# Fitting a minibinder to holo-[acyl-carrier-protein] synthase

The surface this binder covers on holo-[acyl-carrier-protein] synthase is mostly a sheet of strands, with hydrophobic side chains across its middle and polar groups around its rim. The binder, 82 residues long, rests against it mainly through its second and third helices.

Target sequence: MVIGIGIDLVQISRFEQAATRHGARLLNRLFTGAEQARLRHYRSPGRHLAARFAAKEAAFKALRTGWGQGVVWQDVEIVGGGREPSSVVLSGRARDVAACLGITQMLVTLTHDGDYAMACVVATDGR

Starting binder: RRERYERIAKRLLKELGIDEDDPLARFVREAVQMMLKFGGEDPEKRRRMAKLFFKAAKDMYDRGNPIVAFVMRILYRFLLRS

Co-folded model of the target and the binder:
């Protein structure tokens, strides 16, 4: 059963400008070390980071149906991609909120075209 | 322009047979709001949004979410109606 759904869109150039202006402090607040390490292999990592930021926002929206507060960006880690589907790993407060809602899966899709990235997250109780 | 996206969202929910209490209802409203905020009256931005929705719908279908994918395809077609 679908328990929550979220969608978000990020302008890649605006995200890249913010990342350049604020540097590693912003990236370390938004992304885990593992997320950043995976994306260093891409020639243009900015669009991939923007898509993952959109995914974190979409995940927060999906959790809102029962969520109180206290979730931070790194509680939502986007793993996979490339050959394999991207997926969401929750930790900290985000994991606790998801458990309270009966969520056992969070499915994510990431897309981009031109200067825009979009993500959609579907939170389910399995089957 | 809040009146406009609320009218559009309500019409889409009625056409899709989605109850106000369904998680899909909030998703449709948020998606319409995002479409109008980003795309506005600009046909090029609407086409870019439609491409994003189409790609996401395909991926959601492939991952076993055909209902969410179907709703996203309806939203995509709405974007192309400009």
């Amino acid at each position: 059963m679908v328990i929550g759904i979220g969608i978000d869109l990020v302008q890649i150039s605006r995200f890249e400008q913010a990342a350049t202006r604020h540097g590693a402090r912003l990236l370390n607040r938004l992304f885990t070390g593992a997320e950043q390490a995976r994306l260093r292999h891409y020639r243009s990592p900015g669009r991939h980071l923007a898509a993952r930021f959109a995914a974190k926002e979409a995940a927060f929206k999906a959790l809102r149906t029962g969520w109180g507060q206290g979730v931070v960006w790194q509680d939502v880690e986007i793993v996979g991609g490339g050959r394999e589907p991207s997926s969401v790993v929750l930790s900290g407060r985000a994991r606790d909120v998801a458990a309270c809602l009966g969520i056992t899966q969070m499915l994510v899709t990431l897309t981009h075209d031109g200067d825009y990235a979009m993500a959609c997250v579907v939170a389910t109780d399995g089957r | 322009r809040r009146e406009r996206y609320e009218r559009i969202a309500k019409r889409l929910l009625k056409e899709l047979g989605i109850d106000e209490d369904d998680p899909l209802a909030r998703f449709v409203r948020e998606a319409v709001q995002m479409m109008l905020k980003f795309g506005g009256e600009d046909p090029e931005k609407r086409r870019r949004m439609a491409k994003l929705f189409f790609k996401a719908a395909k991926d959601m279908y492939d991952r076993g979410n055909p209902i969410v994918a179907f709703v996203m395809r309806i939203l995509y077609r709405f974007l192309l109606r400009s």

All structures here are computed, and the effect of each edit is inferred from those predictions rather than measured. Each variant is built on, and compared with, the best design so far, called the reference. Edited positions always belong to the binder.

## 1. A31P/K51E

Ala31, in helix 2, grazes the target's Ile7, while Lys51, in helix 3, lies against its Asp113. What is the impact of A31P/K51E on binding strength?

Predicted strength decreases, and no reliable docking emerges. Proline may disrupt the helix, and glutamate may repel Asp113; either could be responsible.

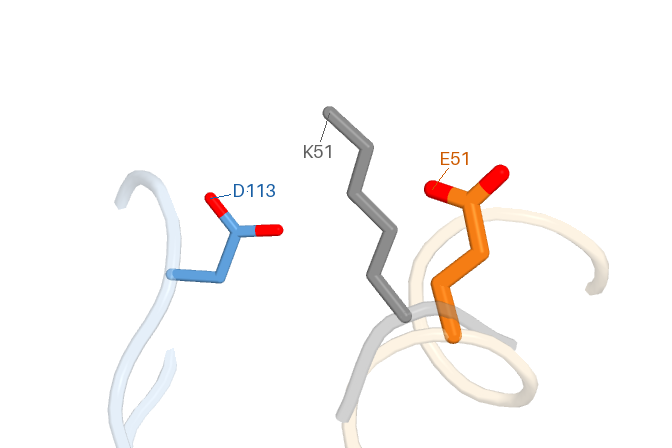
K51E beside the target's Asp113, with the old side chain gray, the new one orange and target residues blue. Only one of the repeated predictions is pictured each time, with dashes for its possible hydrogen bonds; only those that persist from model to model count as bonds in the text.

## 2. F38N/K55S

Phe38 covers the target's Leu9 and Tyr116. Lys55 touches its Thr111 and hydrogen-bonds to the backbone of its His112. How does F38N/K55S change affinity?

It probably leaves predicted affinity unchanged, and the reference stays. Asn38 retains only Leu9 and Ser55 only Thr111, suggesting that the lost contacts contribute little here.

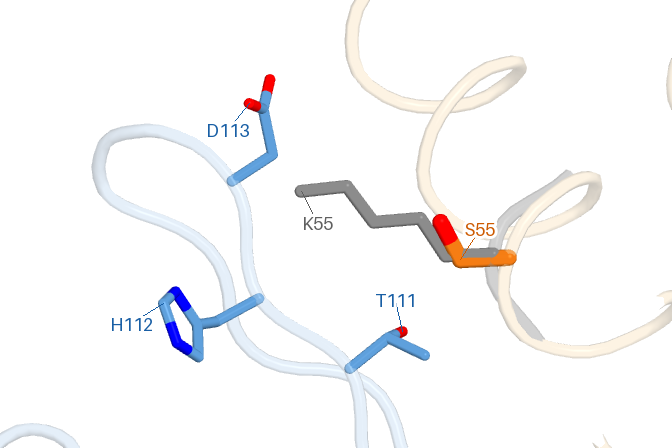
K55S with the target's Thr111, His112 and Asp113.

## 3. R63S

Arg63, in helix 3, hydrogen-bonds to the target's backbone at Ser86 and Val108. Is R63S harmful or helpful to the complex?

Harmful, by prediction, and the binder can no longer be placed with confidence. Serine may simply be too small to reach this edge of the site.

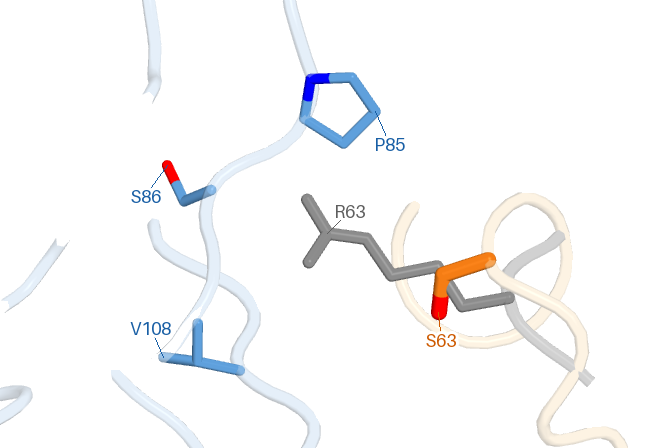
R63S with the target's Pro85, Ser86 and Val108.

## 4. A56I

Ala56, in helix 3, only just reaches the target's Thr109, Thr111 and Met118. How is binding affected by A56I?

Positively, in the prediction, so this becomes the reference. Ile56 sits firmly against those residues and extends to the target's Ala119 and Cys120, although binder Met72 leaves Cys120. The larger hydrophobic side chain probably fills space that alanine leaves empty.

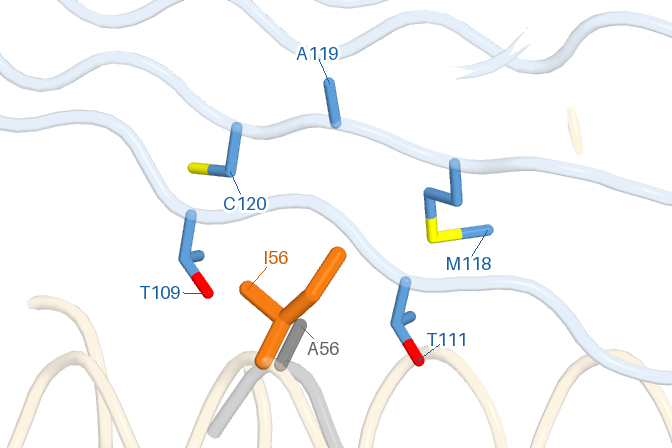
A56I with the target's Thr109, Thr111, Met118, Ala119 and Cys120.

## 5. F53K

Phe53, in helix 3, rests on the target's Ile7 and Met118. What does F53K do to binding strength?

Predicted strength decreases, with no dependable arrangement of the complex. Lysine likely brings an unpartnered charge into a greasy patch that suits an aromatic ring.

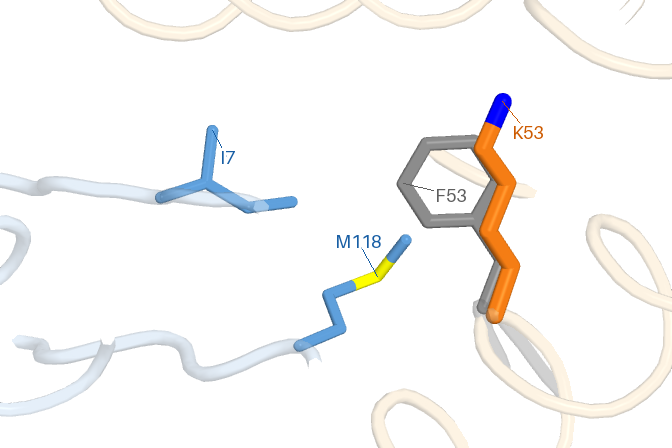
F53K with the target's Ile7 and Met118.

## 6. A31N

Return to Ala31 and its light touch on the target's Ile7. How does A31N change affinity?

It probably lowers predicted affinity, and the binder's placement becomes uncertain. Asparagine is larger, polar and less suited to a helix, so even this lightly contacting position may need something small and helix-friendly.

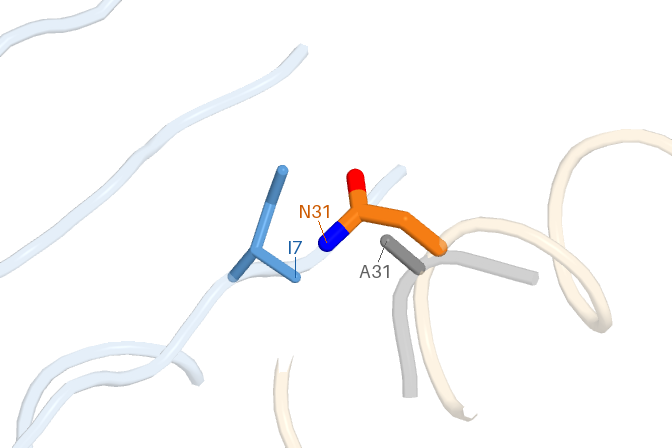
A31N beside the target's Ile7.

## 7. P23L/Y76A

Pro23, in helix 2, meets the target's Val2 and Ile3. Tyr76, in helix 4, makes no lasting contact with the target. Is P23L/Y76A harmful or helpful?

Helpful, as modelled, and both edits are carried forward. Leu23 adds the target's Ile5, while Ala76 stays off the interface. Wider hydrophobic coverage is a plausible reason, though the edits are not tested apart.

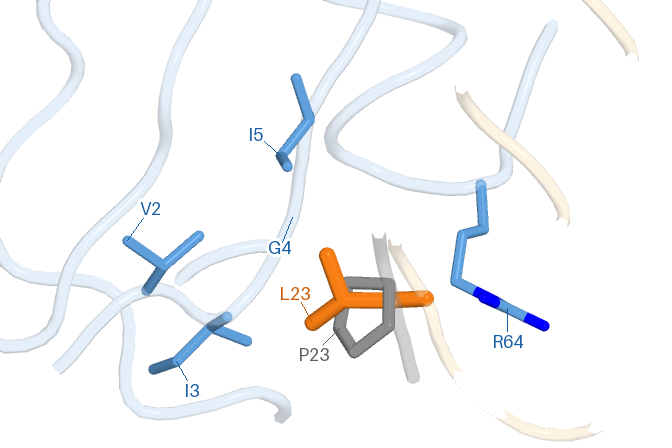
P23L with the target's Val2, Ile3, Gly4, Ile5 and Arg64.

## 8. F27T

Phe27, in helix 2, spans the target's Ile5, Ile7 and Cys120. How is binding affected by F27T?

Predicted binding hardly moves, so phenylalanine stays. Thr27 loses Cys120 but holds both isoleucines, which may be enough. Elsewhere, binder Leu52 gains the target's Tyr116, and binder Met34 loses the target's Met118.

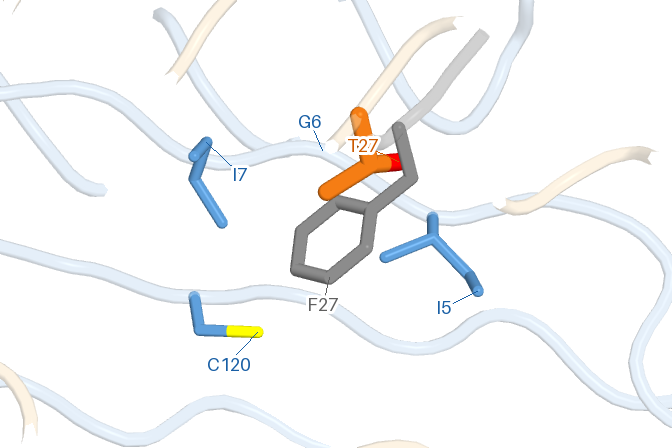
F27T with the target's Ile5, Gly6, Ile7 and Cys120.

## 9. M49I

In the reference, Met49 of helix 3 merely brushes the target's Leu9 and Met118. What is the impact of M49I on binding strength?

Predicted strength increases, giving a new reference. Ile49 settles onto Leu9, perhaps because a stiffer, branched side chain fits there better than flexible methionine. Binder Leu52 also gains the target's Tyr116, while binder Met34 and Met72 lose the target's Met118 and Ile7, respectively.

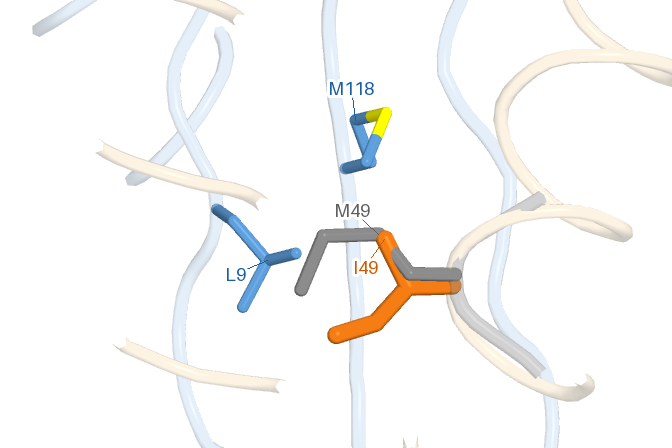
M49I with the target's Leu9 and Met118.

## 10. L52A/R63H

Leu52 nestles among the target's Thr111, His112, Asp113, Tyr116 and Met118. Arg63 makes its backbone hydrogen bonds and leans on the target's Leu107. How does L52A/R63H change affinity?

Predicted affinity falls sharply. Ala52 keeps only Met118, His63 loses the hydrogen bonds and scarcely reaches Leu107, and binder Lys51 parts from Asp113. Vacating leucine's broad footprint is a likely cost, but this variant alone cannot divide the blame.

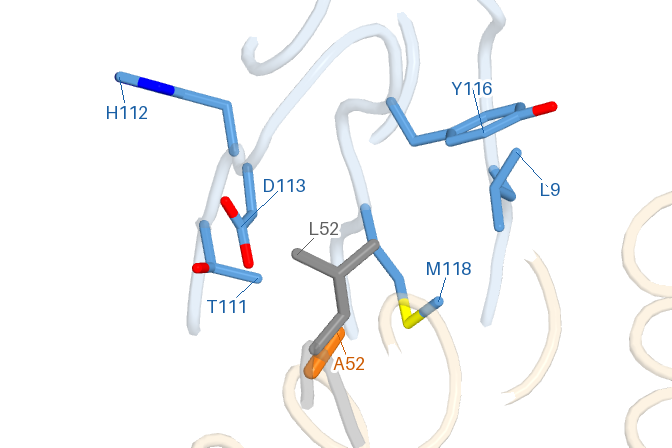
L52A with the target's Leu9, Thr111, His112, Asp113, Tyr116 and Met118.

## 11. F78A

Phe78, in helix 4, has no persistent contact with the target. Is F78A harmful or helpful?

Harmful, according to the prediction. Ala78 is also off the interface, and binder Asn65 even gains the target's Val122, so the contacts do not explain the loss. The ring may support the binder's own fold.

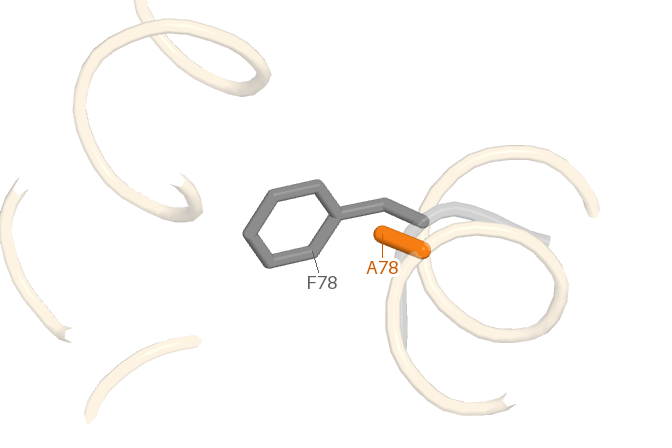
F78A, with no target residue close enough to draw.

## 12. M34I

Met34, in helix 2, lies along the target's Ile7, Asp8 and Leu9. How is binding affected by M34I?

It isn't, really, as far as the prediction shows, and methionine stays. Ile34 covers the same residues, so either hydrophobic shape seems to serve.

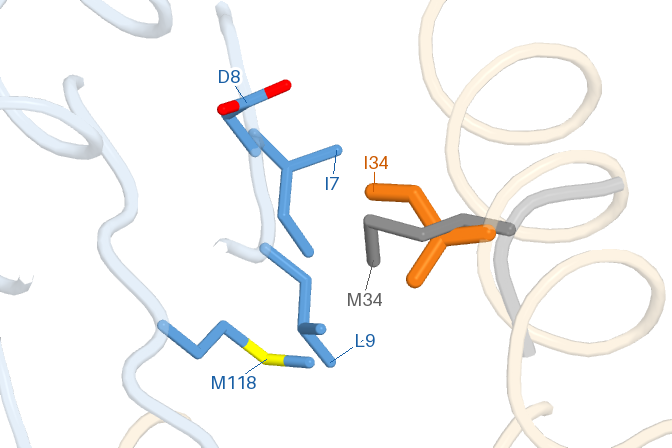
M34I with the target's Ile7, Asp8, Leu9 and Met118.

## 13. D42S/N65Q

Both positions are in loops. Asp42 holds no regular contact with the target, while Asn65 skims its Val2, Leu107 and Val122. What does D42S/N65Q do to binding strength?

Predicted strength increases, and both edits join the reference. Gln65 rests properly on Leu107 and Val122, and binder Met34 regains the target's Met118. Glutamine's extra reach may help, but Ser42, though still off the interface, could contribute too.

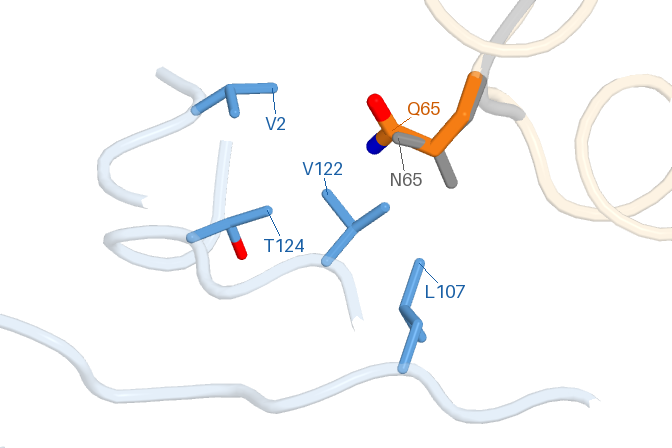
N65Q with the target's Val2, Leu107, Val122 and Thr124.

## 14. I49L

Ile49 sits against the target's Leu9. How does I49L, a swap between isomers, change affinity?

It probably lowers predicted affinity, so isoleucine stays. Leu49 still meets Leu9, but binder Met34 and Leu52 lose the target's Met118 and Tyr116, while backbone hydrogen bonds appear elsewhere. These mixed shifts give no clear cause; with methionine also poorer, isoleucine's particular branching may matter.

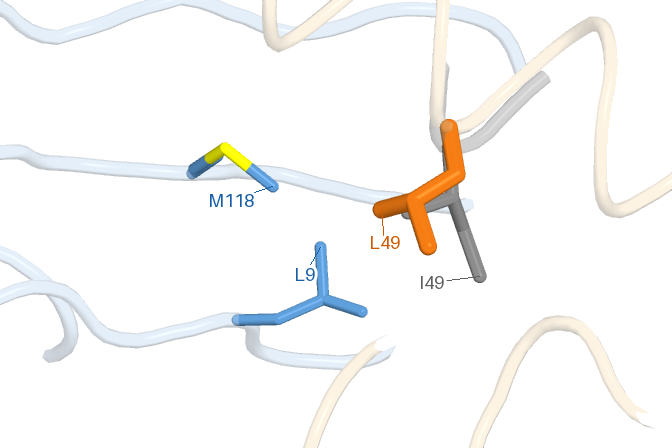
I49L with the target's Leu9 and Met118.

## 15. Q65E/V68F

Gln65 contacts the target's Leu107 and Val122, and Val68, in helix 4, shares Val122. Is Q65E/V68F harmful or helpful?

It is predicted to be very harmful. Glu65 keeps only glancing contacts, although Phe68 spreads to the target's Val2 and Ile5. A charge beside hydrophobic residues, crowding by the ring, or both could outweigh the added coverage.

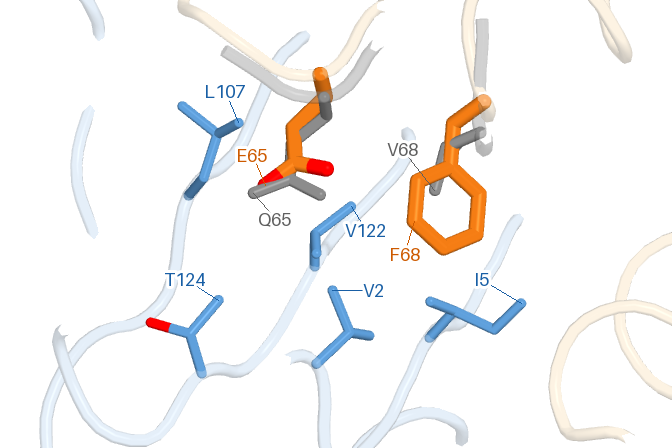
Q65E/V68F with the target's Val2, Ile5, Leu107, Val122 and Thr124.

## 16. F38E/M60L

Phe38 lies over the target's Leu9 and Tyr116, and Met60, in helix 3, over its Cys120 and Val122. How is binding affected by F38E/M60L?

Positively, as computed, and the reference takes both edits. Glu38 keeps both neighbours and adds a hydrogen bond to Tyr116, while Leu60 shifts to the target's Thr109. Binder Arg63 also engages the target's Ser86 and Leu107. A polar partner plausibly suits tyrosine's hydroxyl, but neither edit can be credited alone.

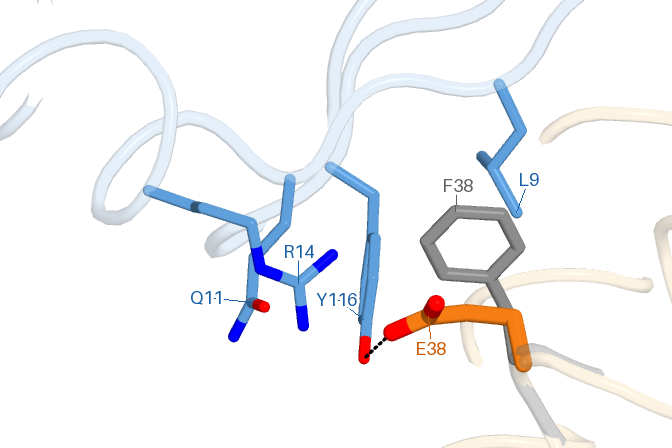
F38E with the target's Leu9, Gln11, Arg14 and Tyr116.

## 17. L24A/L75I

Leu24, in helix 2, now only grazes the target's Ile5, and Leu75, in helix 4, has no stable target contact. What is the impact of L24A/L75I on binding strength?

Predicted strength decreases. Neither new residue holds the target, binder Leu23 loses Ile5, and binder Glu38 loses its hydrogen bond to the target's Tyr116. Either edit might disturb the internal packing that positions helix 2.

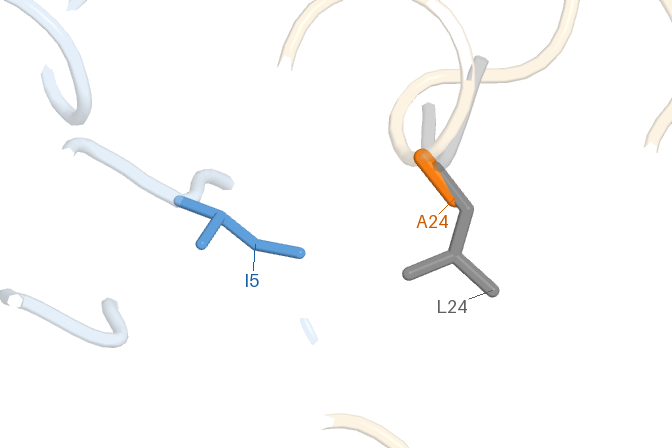
L24A beside the target's Ile5.

## 18. R63H

Arg63 bonds to the target's backbone at Ser86 and Val108 and touches its Leu107. How does R63H alone change affinity?

It probably leaves predicted affinity unchanged, and arginine stays. His63 gives up the hydrogen bonds but holds Leu107, and binder Ile56 trades the target's Ala119 for Leu110. Given serine's earlier result, bulk may matter more than those bonds. This also points to L52A as the main cost in variant 10, although the reference has since changed.

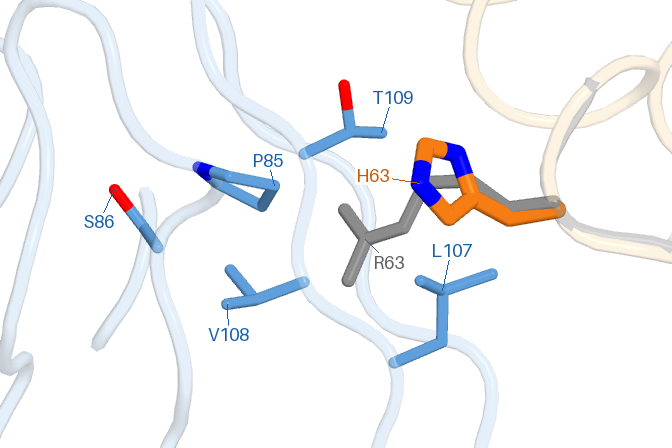
R63H with the target's Pro85, Ser86, Leu107, Val108 and Thr109.

## 19. K14R

The binder's Lys14, in helix 1, makes no sustained contact with the target. Is K14R harmful or helpful?

Neither; it is predicted to be roughly neutral and is not kept. The arginine also stays clear of the target and preserves the charge, so little seems to change.

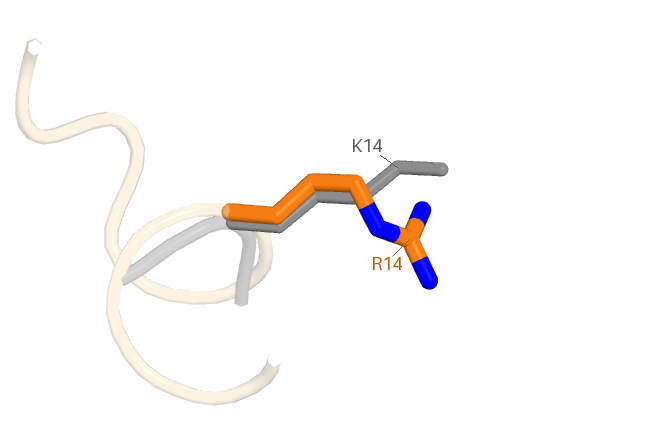
K14R, with no target residue near enough to show.

## What does this target want from a binder?

The best design is variant 16, which carries P23L/F38E/D42S/M49I/A56I/M60L/N65Q/Y76A. It is predicted to bind far better than the starting design, with a confidently modelled interface.

Final binder: RRERYERIAKRLLKELGIDEDDLLARFVREAVQMMLKEGGESPEKRRRIAKLFFKIAKDLYDRGQPIVAFVMRILARFLLRS

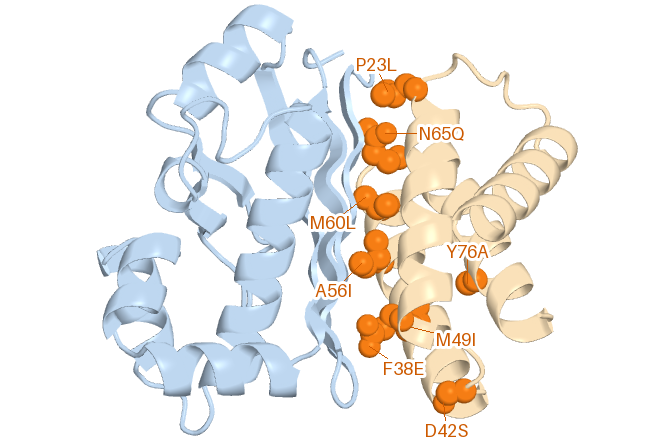
The final complex, with the target pale blue, the binder pale orange and the side chains that differ from the start as orange spheres.

The predictions favor a hydrophobic centre on helix 3: Ile49 against the target's Leu9, Phe53 over its Ile7 and Met118, Ile56 between its Thr109 and Cys120, and probably Leu52 beside its Thr111 and Tyr116. Helix 2 extends the coverage along the target's Val2 to Leu9, with position 27 tolerating threonine and position 34 isoleucine.

At the rim, they favor a sizeable residue at binder position 63. Leu23, Glu38, Leu60 and Gln65 each arrive in a favorable pair, so their individual worth is uncertain. Binder Arg48 and Lys51 form modelled salt bridges with the target's Asp113, though neither is tested alone.

The predictions argue against a charge at binder position 53, asparagine at 31, leucine at 49, serine at 63, and the combination of Glu65 with Phe68. They also discourage trimming large hydrophobic residues such as Phe78 merely because they do not touch the target.